# Fitting a minibinder to a bacterial MmcQ-like protein

This site on a bacterial MmcQ-like protein posed a problem of mixed chemistry. Methionines and aromatic rings lay among lysines, an arginine and exposed loop backbone, so a binder had to cover greasy surface without depriving the neighbouring polar groups of partners.

Target sequence: MTLDDLHAYLRTKPDSIEDFPFGPEPSVYKIEGKMFALVIPSQDGWRINLKCPPDEAIQLRDVFTSVIPGYHMNKRHWNTINFPGDVPEAELQRQIDVSFALVVKGLPKAARLRLETRYGREALYC

Starting binder, 69 residues: MSVEEYLEEFDRLIRERYAKGGEDVEEAAISVYAKFEMAGKLNLNPEDEEEFSERLSELLDELEEELEQ

All structures and outcomes here were computed rather than measured, with effects on binding inferred from models of each complex. Each variant was made from, and compared with, the best design so far, called the template. Mutated residues belong to the binder, and the partners they touched belong to the target.

## 1. Isoleucine 30 to leucine, serine 57 to histidine, glutamate 64 to glutamine

Ile30 in helix 2 rested against the target's Met35 and Met73. In helix 3, Ser57 hydrogen-bonded to the Lys75 backbone and Glu64 to Asn74. Predicted binding was about unchanged, and the template stayed. The variant could not be placed reliably, so its contacts offered no explanation.

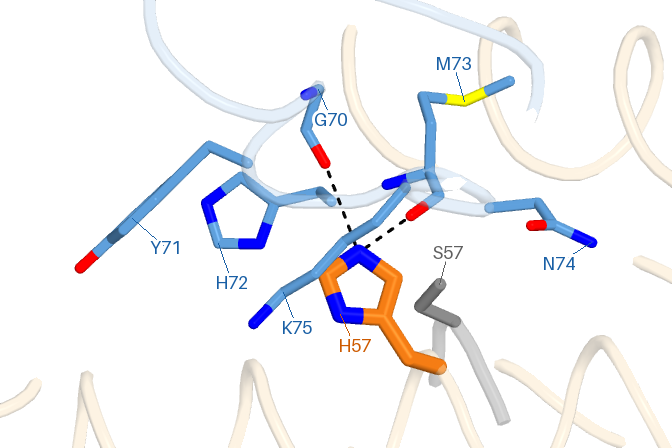
Serine 57 to histidine beside target residues Gly70 to Lys75, with the old side chain gray, the new one orange and the target blue. Here and below, any dashes link polar atoms that lie close in one sampled model; a bond that most other predictions lack is treated as absent in the text.

## 2. Methionine 38 to serine

Met38 in helix 2 touched the ring of Phe22. The variant was predicted to bind about as well as the template and was not kept. Its pose was uncertain, but the methionine may have contributed little.

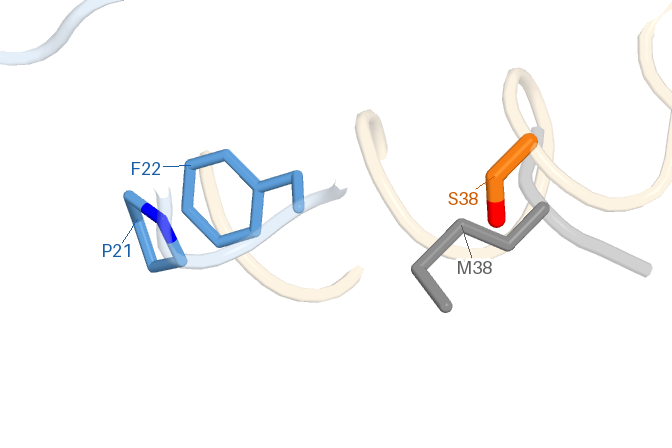
Methionine 38 to serine near the target's Pro21 and Phe22.

## 3. Glutamate 26 to leucine, serine 57 to glutamate, aspartate 61 to serine

Glu26 in helix 2 formed a salt bridge with Lys51 and a hydrogen bond to Trp78. Ser57 held the Lys75 backbone, while Asp61 in helix 3 engaged Asn74 and Arg76. This combination was predicted to bind more weakly. No dependable pose emerged, and the loss could not be assigned to one mutation.

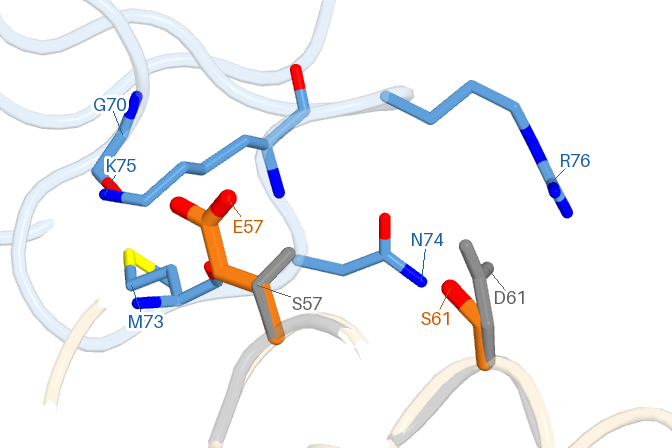
Serine 57 to glutamate and aspartate 61 to serine, overlaid on the template's pose near the target's Asn74, Lys75 and Arg76.

## 4. Serine 31 to lysine

Ser31 in helix 2 had no consistent partner. With lysine there, the binder was predicted to bind more tightly and became the template. Lys31 lay against Pro21, suggesting that the added contact from its long chain outweighed any repulsion from the target's nearby Lys30.

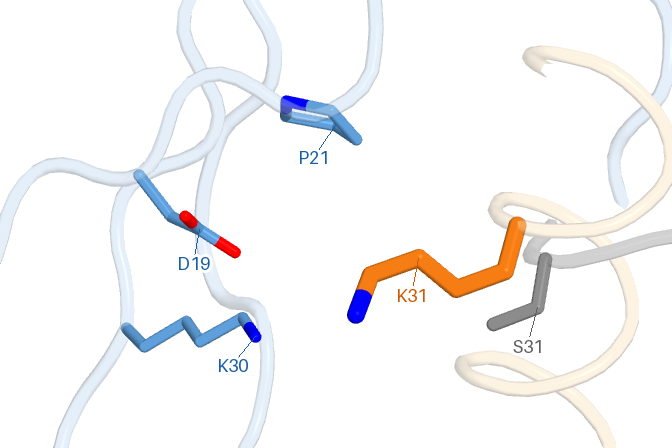
Serine 31 to lysine with the target's Asp19, Pro21 and Lys30.

## 5. Leucine 60 to isoleucine

Leu60 in helix 3 nestled against Met73 and Asn74. Weaker binding was predicted for its isomer. Ile60 touched His72 instead, the binder shifted, and Glu26 lost its salt bridge to Lys51. Branching next to the backbone probably fitted this loop less well.

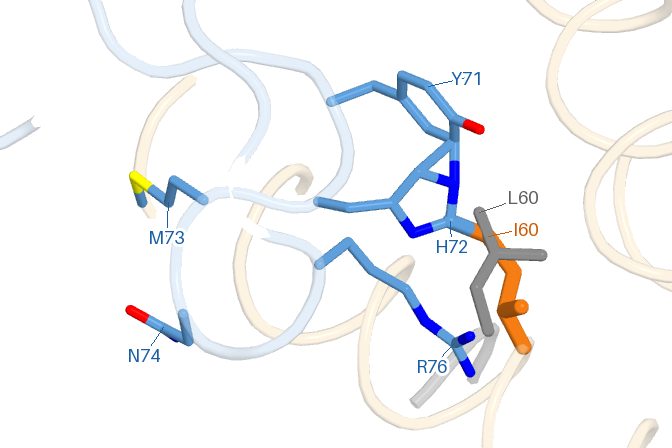
Leucine 60 to isoleucine near the target's His72, Met73 and Asn74.

## 6. Leucine 60 to valine

A smaller hydrophobic residue replaced the same leucine over Met73 and Asn74. The variant was predicted to bind more weakly. Val60 made no lasting contact and the pose moved, as though the side chain were too short to reach the loop.

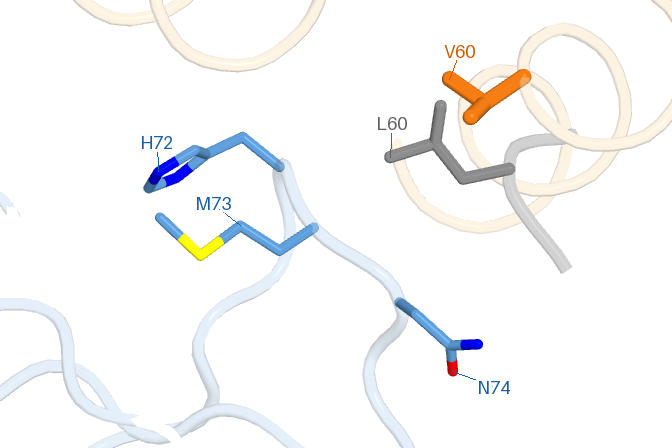
Leucine 60 to valine facing the target's His72, Met73 and Asn74.

## 7. Leucine 60 to lysine

Here a flexible, charged chain took Leu60's place against Met73 and Asn74. The binder was predicted to bind far more weakly. Its placement was unresolved, though putting a charge against methionine plausibly cost both hydration and hydrophobic contact.

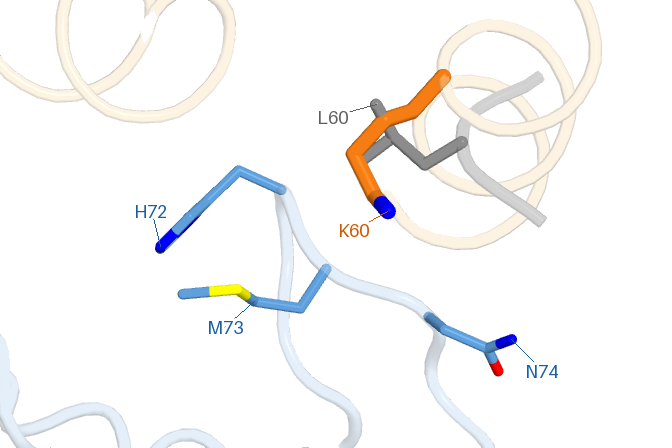
Leucine 60 to lysine beside the target's His72, Met73 and Asn74.

## 8. Serine 53 to leucine

Ser53 in helix 3 hydrogen-bonded to Lys75 and the His72 backbone. Predicted binding weakened, and no trustworthy pose was found. A leucine side chain cannot form either bond, which may account for the loss.

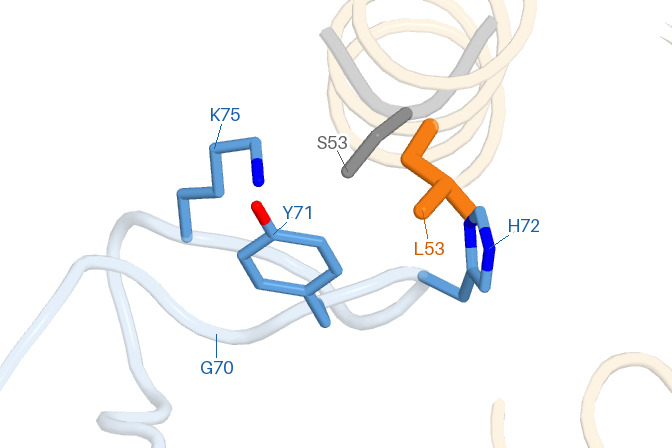
Serine 53 to leucine, overlaid on the template's pose near the target's Tyr71, His72 and Lys75.

## 9. Serine 53 to aspartate

An acid replaced the hydroxyl that linked Ser53 to His72 and Lys75. This variant was predicted to bind far more tightly and became the template, retaining Lys31. Asp53 kept the His72 backbone bond, leaned against Tyr71 and His72, and formed a salt bridge with Lys75. Adding charge pairing while preserving the hydrogen bond likely explained the gain.

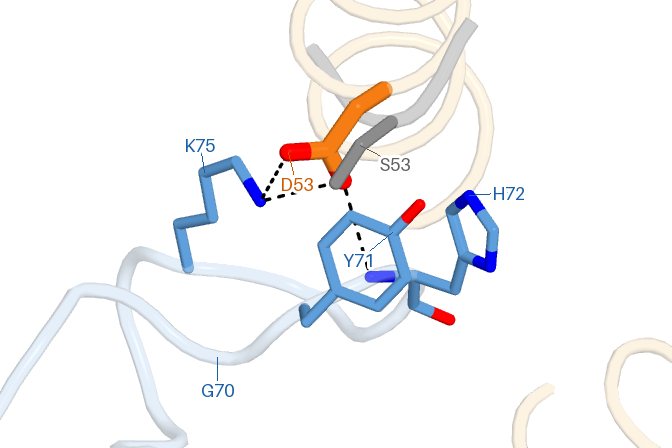
Serine 53 to aspartate with the target's Tyr71, His72 and Lys75.

## 10. Glutamate 64 to tryptophan

Glu64, late in helix 3, hydrogen-bonded to Asn74. Much weaker binding was predicted with tryptophan, which found no stable partner. Since glutamine had been tolerated in variant 1, alongside other mutations, a flexible polar group may have mattered more than charge.

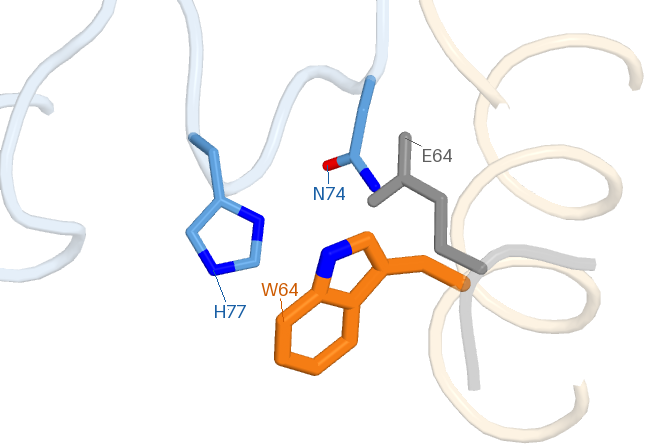
Glutamate 64 to tryptophan near the target's Asn74 and His77.

## 11. Isoleucine 30 to leucine

In this template, Ile30 sat among the target's Phe22, Met35, Leu38 and Met73. Predicted binding hardly moved, and the template was retained. Leu30 contacted Pro21 and Phe22, apparently trading one set of hydrophobic contacts for a comparable one.

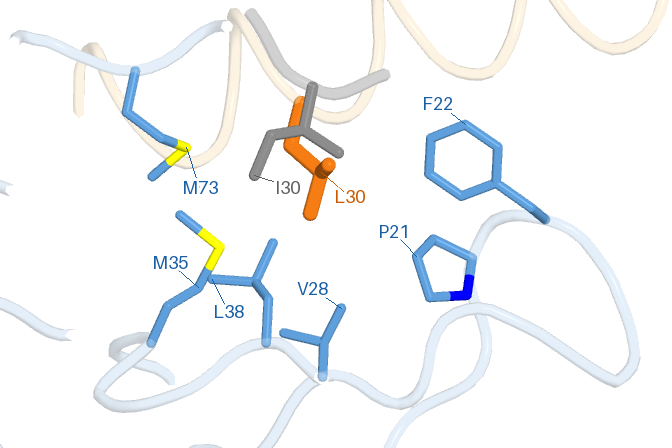
Isoleucine 30 to leucine amid the target's Pro21, Phe22, Met35, Leu38 and Met73.

## 12. Aspartate 61 to glutamate

Asp61 lay against Asn74 and hydrogen-bonded to it. The longer acid was predicted to bind about equally well and was not adopted. Glu61 only grazed Asn74 and Arg76, so keeping a negative charge near the arginine may have been enough.

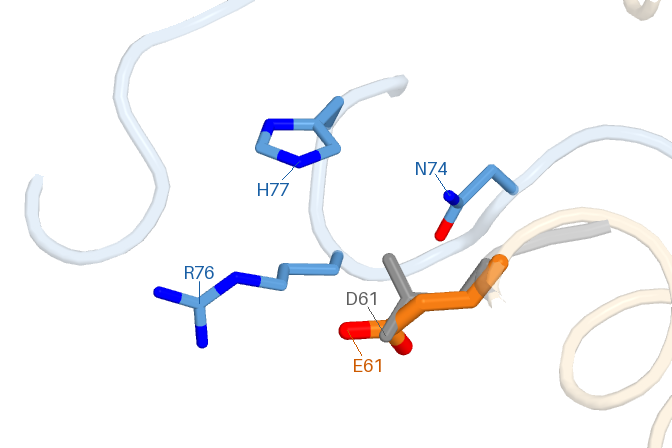
Aspartate 61 to glutamate beside the target's Asn74, Arg76 and His77.

## 13. Aspartate 61 to threonine

A neutral, branched residue replaced the same partner of Asn74. The prediction was for weaker binding. Thr61 still hydrogen-bonded to Asn74, which pointed to the missing charge as a possible cause, although the binder's Lys31 also lost contact with Phe22.

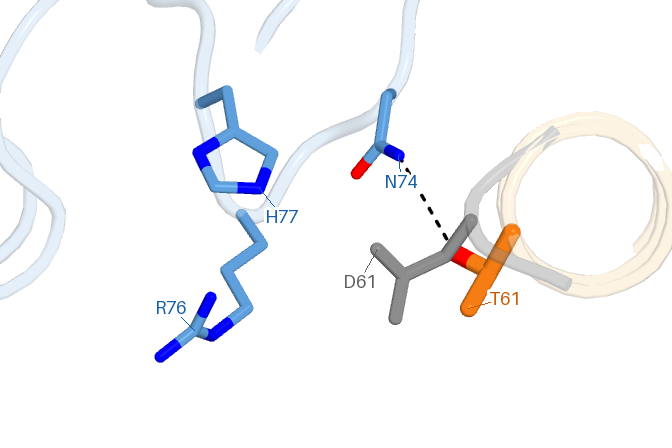
Aspartate 61 to threonine near the target's Asn74, Arg76 and His77.

## 14. Glutamate 27 to leucine, glutamate 49 to glutamine, leucine 60 to arginine

Glu27 in helix 2 paired with the target's Lys30, touched Met35 and lay near the like-charged Asp19. Glu49 in helix 3 hydrogen-bonded to Tyr71 and His72, and Leu60 covered Met73 and Asn74. The variant was predicted to bind far more weakly.

In a shifted pose, Leu27 met Pro21 and Phe22, Gln49 had no regular partner, and Arg60 bonded to the backbone of His72 and Met73. Losing Leu60 may have contributed, but the three effects could not be separated.

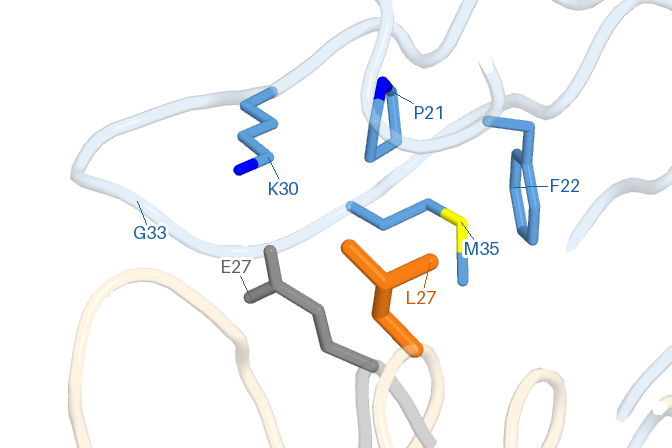
Glutamate 27 to leucine with the target's Pro21, Phe22, Lys30 and Met35.

## 15. Aspartate 24 to threonine

Asp24, in the loop before helix 2, formed a salt bridge with the target's Lys34. Predicted binding fell sharply. Thr24 still touched Lys34, but the charge pair was gone, as was that between the binder's Glu27 and the target's Lys30. These lysines probably favored an acidic neighbour.

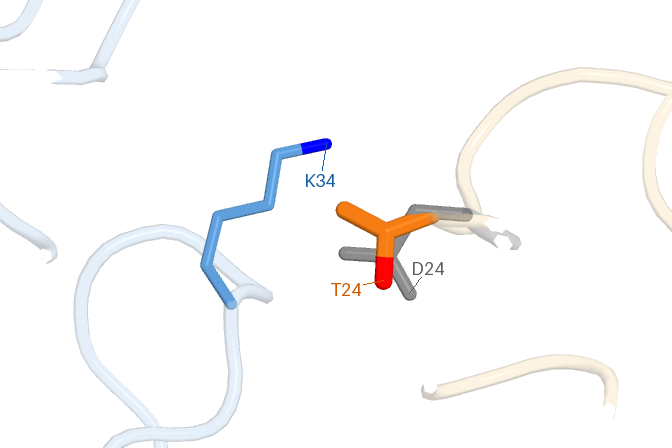
Aspartate 24 to threonine beside the target's Lys34.

## 16. Serine 57 to tyrosine

Ser57 sat close against Lys75 and bonded to its backbone. With tyrosine, the binder was predicted to bind far more weakly. The ring lay against Asn74 and Arg76, the backbone bond disappeared and the pose changed. Tyrosine may have been too large, given that the smaller histidine was tolerated within variant 1.

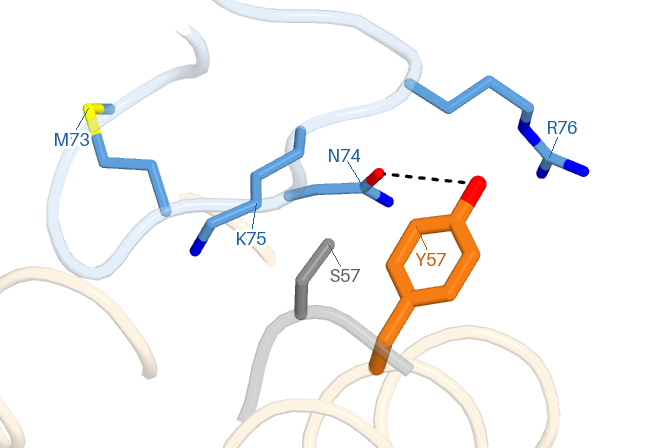
Serine 57 to tyrosine along target residues Met73 to Arg76.

## 17. Glutamate 26 to leucine

Glu26 rested on Trp78 and hydrogen-bonded to it. Made alone, this mutation gave much weaker predicted binding. Leu26 touched Met35, Met73 and Trp78 but made no hydrogen bond, while the binder's Lys31 and Ala34 lost contact with Phe22. Hydrophobic contact apparently could not replace a polar tip here.

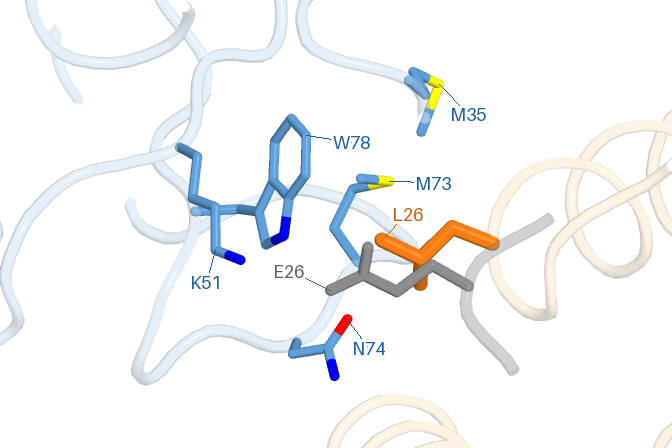
Glutamate 26 to leucine among the target's Met35, Lys51, Met73 and Trp78.

## 18. Aspartate 24 to glutamate, glutamate 26 to glutamine, isoleucine 30 to leucine

Asp24 paired with Lys34, Glu26 bonded to Trp78, and Ile30 covered Phe22, Met35, Leu38 and Met73. The variant was predicted to bind more tightly and became the template.

Glu24 lay along Lys34 and hydrogen-bonded to the Met35 backbone. Gln26 touched both methionines and bonded to the backbone of His72 and Asn74, while Leu30 met Phe22, Met35 and Met73. Because Leu30 alone had changed little, the new backbone bonds were a plausible source of the gain, though no single mutation could be credited.

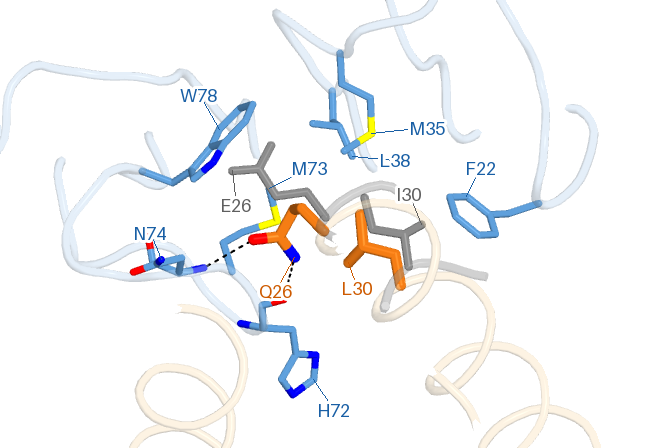
Isoleucine 30 to leucine and glutamate 26 to glutamine with the target's Phe22, Met35, His72, Met73 and Asn74.

## What the predictions favored

The best design overall was variant 18: MSVEEYLEEFDRLIRERYAKGGEEVQEAALKVYAKFEMAGKLNLNPEDEEEFDERLSELLDELEEELEQ

It carried Glu24, Gln26, Leu30, Lys31 and Asp53, had a confidently modelled interface, and was predicted to bind far more tightly than the starting binder.

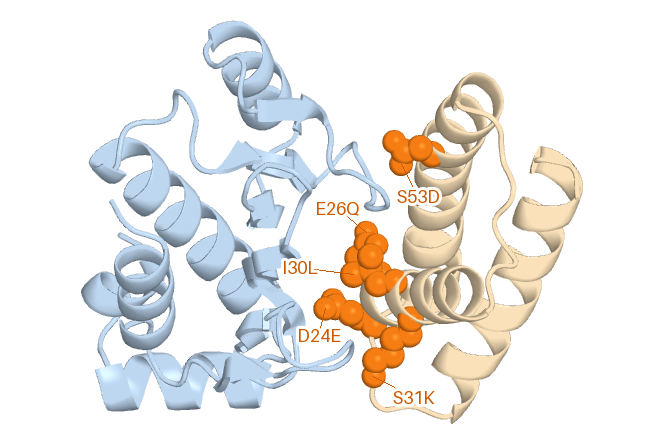
The final complex, with the target pale blue, the binder pale orange and the side chains changed from the start as orange spheres.

The predictions favored hydrophobic contact with the target's Phe22, Met35 and Met73, supplied by leucine or isoleucine at binder position 30 and by leucine at 60. The long chain of Lys31 extended this coverage.

Around it, they favored polar groups that reached the target's backbone and basic residues. On the binder, these were an acid at 24, a hydrogen-bonding glutamine or glutamate at 26, aspartate at 53 opposite the target's Lys75, a compact polar residue at 57, an acid at 61 and a flexible polar residue at 64.

They disfavored isoleucine, valine or a positive charge at 60, leucine at 26 or 53, threonine in place of the acids at 24 or 61, and bulky rings such as tyrosine at 57 or tryptophan at 64.